# A nanobody on a DUF6455 domain

The nanobody covers a largely helical surface of its target, the DUF6455 domain-containing protein from Methyloceanibacter, where charged and hydrophobic side chains mingle. All structures and binding effects here come from computation, not experiment.

Target sequence: MPNSRLLWPTREELRQRYELMDRMMETRGVDVLAALRVDGGLAFIEARAKCRYCQHEGVCRHWLASEGQRGPADFCPNAAFFKSLIES

Starting nanobody: EVQLVESGGGLVQPGGSLRLSCTASGMISSLNVMGWYRQAPGNQRELAATILTSGYTVYADSVKGRFTISRDKNTVYLQMNSLKPEDTAVYYCHLEQGTGGIYNPQYWGQGTQVTVSS

Numbering is sequential along each chain, with no antibody scheme. Substitutions are always in the binder, and each design is built from and compared with the incumbent, the best so far.

## CDR2 and CDR3 along the helices

Q: Is the Y56S, G101S, Y103L design predicted to bind less well than the incumbent?

A: Yes, less well. Binder Y56 in CDR2 rests on target K50, while in CDR3, G101 grazes target Y18 and Y103 meets target R11. Losing two aromatic rings may matter, but the variant cannot be placed reliably.

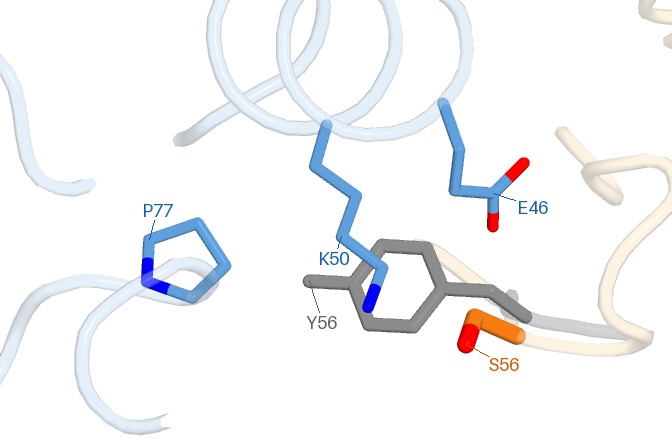
Y56S overlaid on the earlier pose near target E46, K50 and P77, with the old side chain gray, the new one orange and target residues blue. Dashes in these pictures mark polar contacts in a single prediction; the text counts only contacts that most of the models share.

Q: Quick check on G100V with Y103G: predicted gain, loss, or wash?

A: Wash. In CDR3, G100 only brushes target I45, whereas valine reaches target F44, I45 and R48. G103 has no steady contact, and binder I102 takes over at target R11. Gains and losses may cancel, and the incumbent stays.

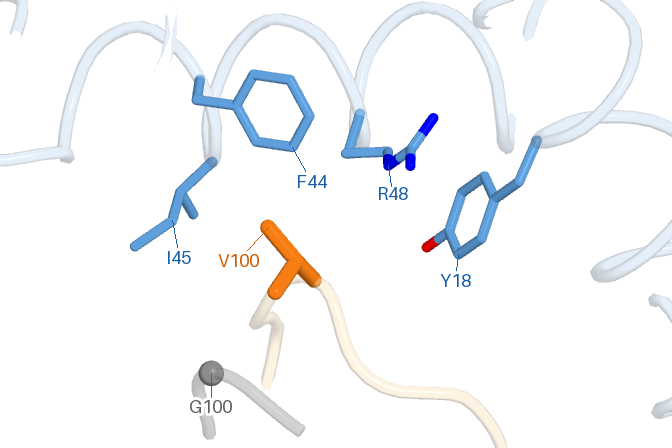
G100V near target F44, I45 and R48, with the old binder overlaid on the new pose.

Q: Could E96K with Y103F weaken the modelled interaction?

A: Yes, it likely weakens it greatly, and no dependable pose emerges. E96 in CDR3 forms a salt bridge with target R52 and a hydrogen bond with target Y53. Lysine would face arginine with like charge, a plausible cause, though Y103F also removes a hydroxyl near target R11.

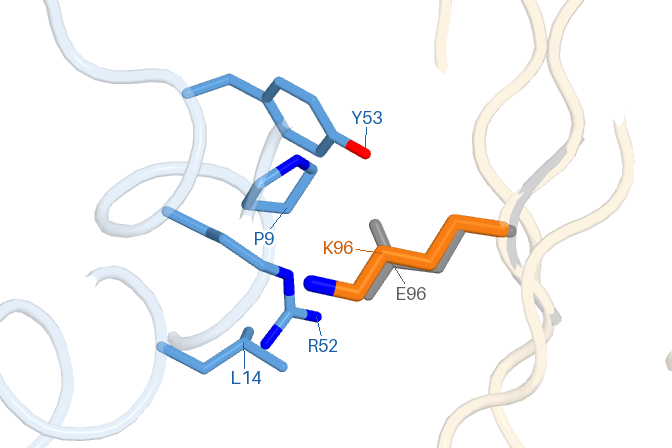
E96K overlaid on the earlier pose near target R52 and Y53.

## CDR2 beside target E46 and K50

Q: Is the Y56W design predicted to bind less well than the incumbent?

A: No, better, and it becomes the incumbent. Tryptophan keeps tyrosine's contact with target K50 and adds target Y53 and P77, while binder E96 gains target W8. The broader ring probably covers more nonpolar surface, including the lysine's carbon chain.

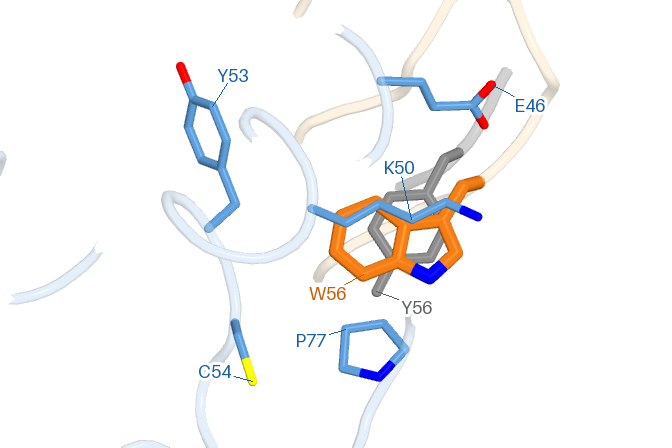
Y56W with target K50, Y53 and P77.

Q: Quick check on L52V: predicted gain, loss, or wash?

A: A large loss. L52 in CDR2 lies against target E46, A49 and K50, and the valine design has no trustworthy pose. Shorter and branched nearer the backbone, valine may fail to fill this spot.

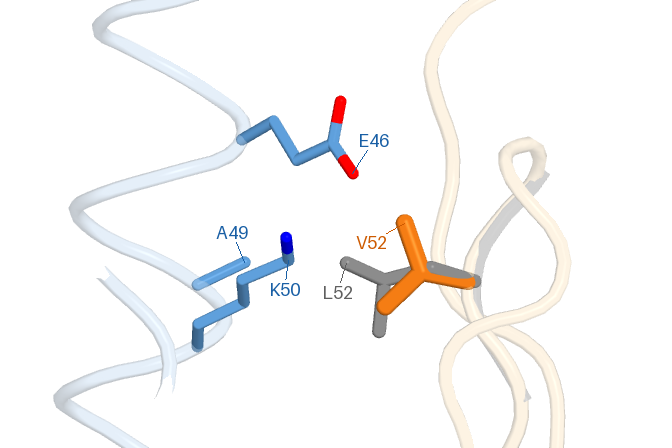
L52V overlaid on the earlier pose near target E46, A49 and K50.

Q: Could W56K with G100T weaken the modelled interaction?

A: Yes, probably by a lot, and the pose becomes uncertain. Lysine replaces the ring covering target K50, Y53 and P77 and could repel K50. Threonine adds a polar group near hydrophobic target I45, so either substitution could contribute.

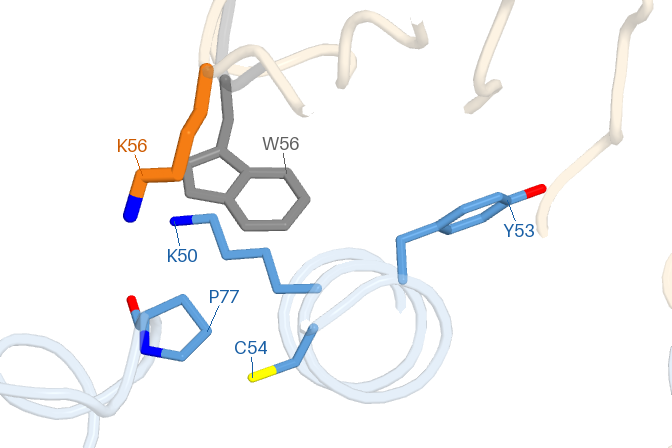
W56K overlaid on the earlier pose near target K50, Y53 and P77.

Q: Is the S54N, W56Y design predicted to bind less well than the incumbent?

A: Yes, far less well, with no reliable placement. S54 in CDR2 hydrogen-bonds to target E46, and W56Y gives back the earlier gain. Since the starting design docks with Y56, asparagine may also be a poor fit beside that glutamate.

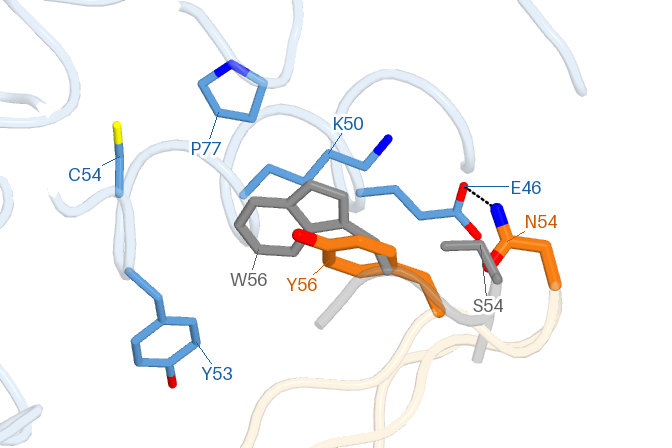
W56Y and S54N with target E46, K50, Y53 and P77.

Q: Quick check on L52R, T99W and N104Q: predicted gain, loss, or wash?

A: A large loss. Arginine replaces the leucine lying on target E46, A49 and K50. In CDR3, T99 and N104 only skim target I45 and R52, respectively. All three side chains grow and may crowd the interface, but no credible pose shows whether they do.

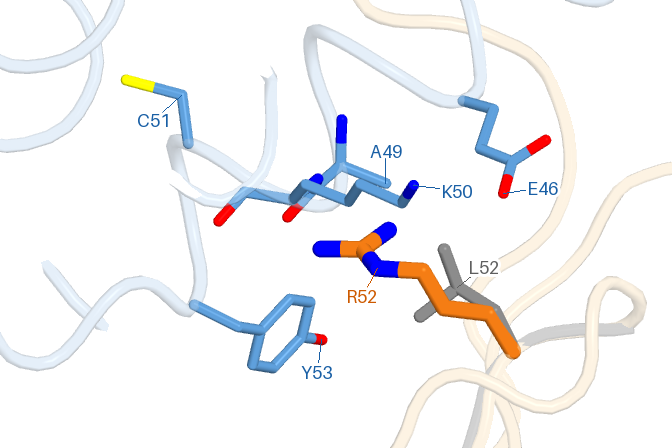
L52R overlaid on the earlier pose near target E46, A49 and K50.

## CDR3 around target I45

Q: Could G100F with N104P weaken the modelled interaction?

A: Unlikely; it should strengthen it, and both substitutions carry forward. F100 settles on target G41 and I45, where glycine offered little. P104 trades a faint touch on target R52 for contact with target W8. Binder I102 gains a backbone hydrogen bond to target Y18, though binder E96 loses some packing with R52. Added nonpolar contact and a stiffer loop may both help.

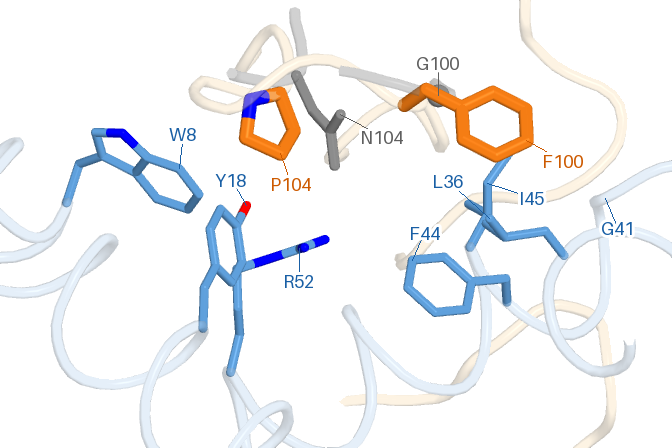
G100F and N104P with target W8, G41, I45 and R52.

Q: Is the V33A, H94M, G98R design predicted to bind less well than the incumbent?

A: No, better, so it takes over. A33 in CDR1 withdraws from target Y53 as M94 in CDR3 closes on it. R98 lies along target L42 and I45, presumably using its carbon chain, where glycine hardly reached. The pose shifts: framework Y37 and L47 gain target W8, and L47 also meets Y53. Binder L31 and L52 leave target E46, and L31 leaves L42. No single substitution can be credited.

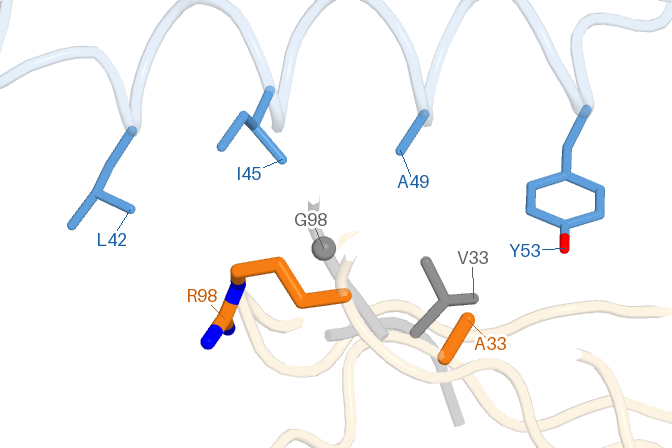
G98R and V33A with target L42, I45, A49 and Y53.

## Target A49, K50 and the N-terminal stretch

Q: Quick check on L52S, Y59F and T99V: predicted gain, loss, or wash?

A: A large loss. S52 hydrogen-bonds to target E46 but gives up leucine's contacts with target A49 and Y53. F59 in CDR2 still only grazes target Q55, and V99 loses a faint contact with target I45. The pose moves, taking binder L47 off target W8 and Y53. The hydrogen bond seems poor compensation for the lost packing.

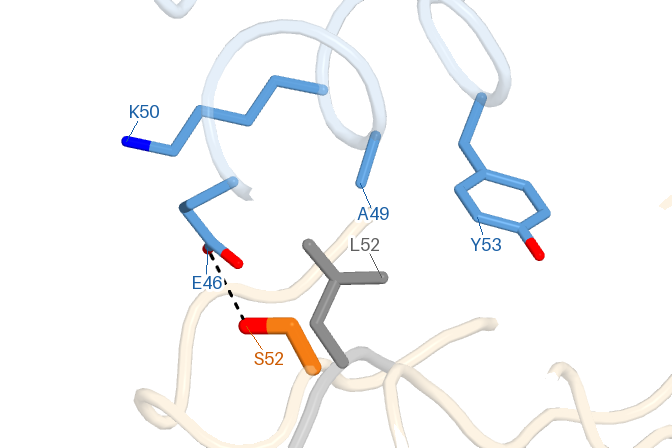
L52S with target E46, A49 and Y53.

Q: Could Y103K weaken the modelled interaction?

A: Unlikely; it should stay similar, and the incumbent remains. Y103 now touches target L7, R11 and L14 and hydrogen-bonds to target R15. Lysine keeps L14 and bonds to the backbone of target P9. Binder I102 picks up R11 and R15, and binder W56 regains target Y53, perhaps offsetting contacts lost by binder L47 and Q106.

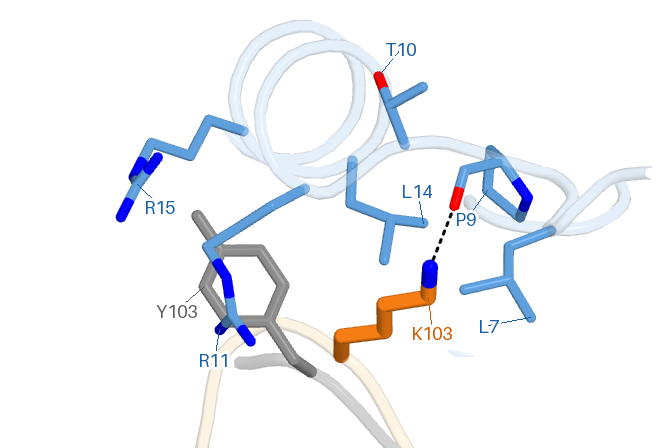
Y103K with target L7, P9, R11, L14 and R15.

Q: Is the W56F, V58Y, I102Y design predicted to bind less well than the incumbent?

A: Yes, far less well. F56 keeps target K50 but misses target P77. In CDR2, Y58 meets target K50 and Y53 instead of valine's partner, Q55. Y102 preserves isoleucine's contacts with target Y18, while binder Q106 loses its hydrogen bond to Y53. The smaller ring at 56 may contribute, but the contacts do not fully explain the drop.

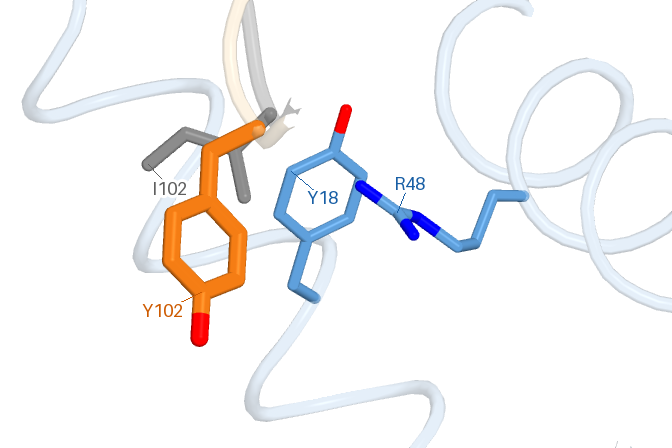
I102Y with target Y18 and R48.

Q: Quick check on A33L, L52Y and S54R: predicted gain, loss, or wash?

A: A large loss, without a convincing pose. A33 sits just at the edge of target Y53, L52 fits against target A49 and Y53, and S54 bonds to target E46. Enlarging all three may overfill the space, even though arginine could pair with glutamate.

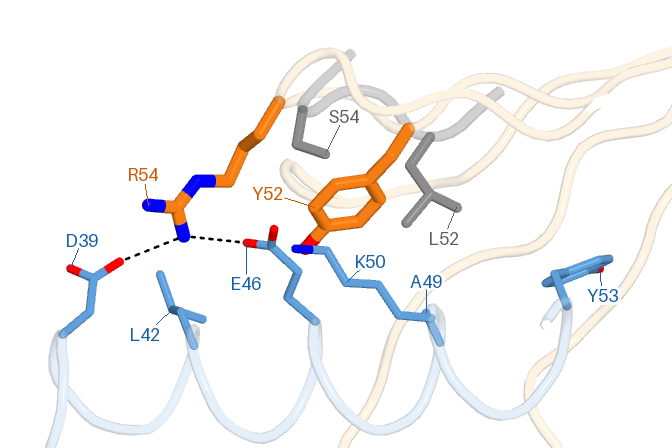
L52Y and S54R with target E46, A49, K50 and Y53.

Q: Could W56D with Y103R weaken the modelled interaction?

A: Yes, it likely weakens it sharply. D56 forms a salt bridge with target K50 but loses target P77 and sits near the like charge of target E46. R103 keeps only target L14 of tyrosine's partners. Framework Y37 and L47 both leave target W8.

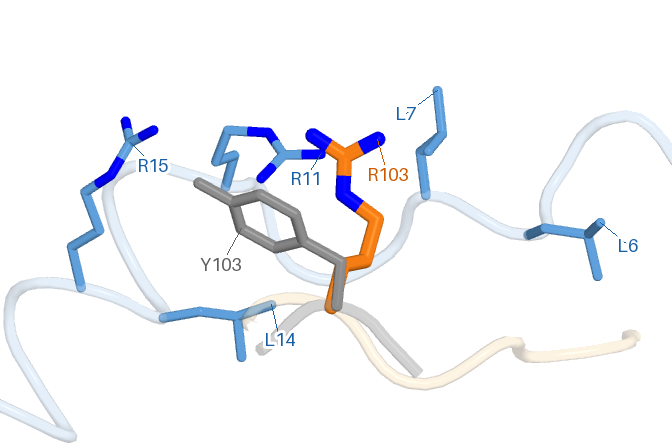
Y103R with target L7, R11, L14 and R15.

Q: Is the design with W56D alone predicted to bind less well than the incumbent?

A: Yes, far less well, so this substitution suffices without Y103R. The salt bridge to target K50 returns, and binder L52 and V58 add contacts, but binder L47 again leaves target W8. Losing the ring against target P77 and placing an acid near target E46 probably outweigh the new charge pair.

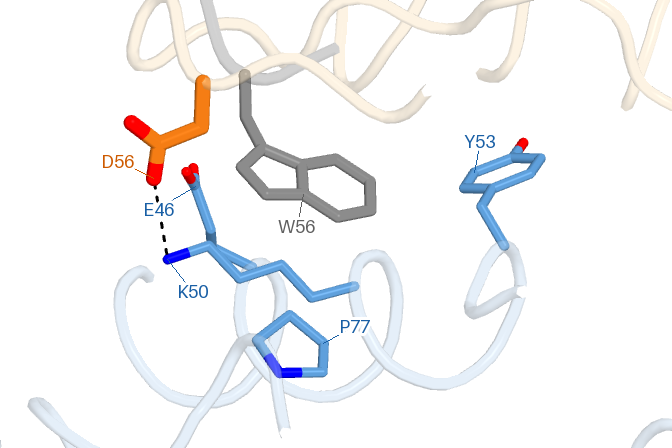
W56D with target E46, K50 and P77.

## The whole interface

The best design carries V33A, Y56W, H94M, G98R, G100F and N104P. It is predicted to bind far better than the start, with moderate confidence in the modelled interface.

Final nanobody: EVQLVESGGGLVQPGGSLRLSCTASGMISSLNAMGWYRQAPGNQRELAATILTSGWTVYADSVKGRFTISRDKNTVYLQMNSLKPEDTAVYYCMLEQRTFGIYPPQYWGQGTQVTVSS

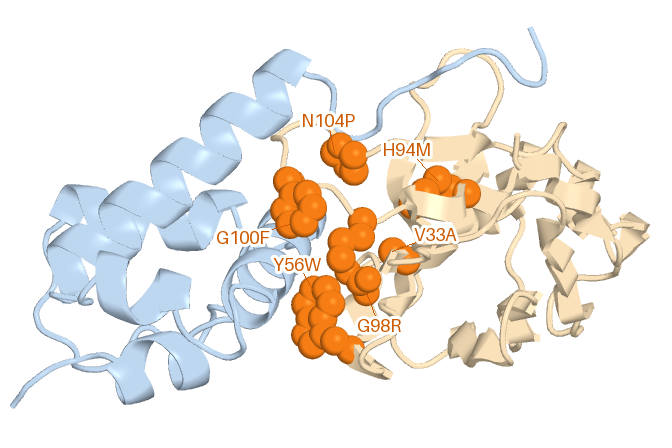
The final complex, with the target pale blue, the binder pale orange and side chains that differ from the start as orange spheres.

The predictions favor tryptophan at binder position 56, over target K50 and P77, and leucine at 52, against target A49 and Y53. These have the clearest support from single substitutions. They also favor keeping a small hydrogen-bonding serine at 54 for target E46 and an acid at 96 for target R52 and Y53, though both are changed only in combinations.

In CDR3, the favored combinations put M94 on target Y53, the long R98 and aromatic F100 on the hydrophobic patch around target I45, and proline at 104. Framework Y37, L47 and W108 gather around target W8. Position 103 looks more forgiving, accepting lysine with little predicted change.

The predictions disfavor valine at 52 and aspartate at 56. More tentatively, they argue against other replacements for that leucine and tryptophan, larger residues at 54 and a positive charge at 96.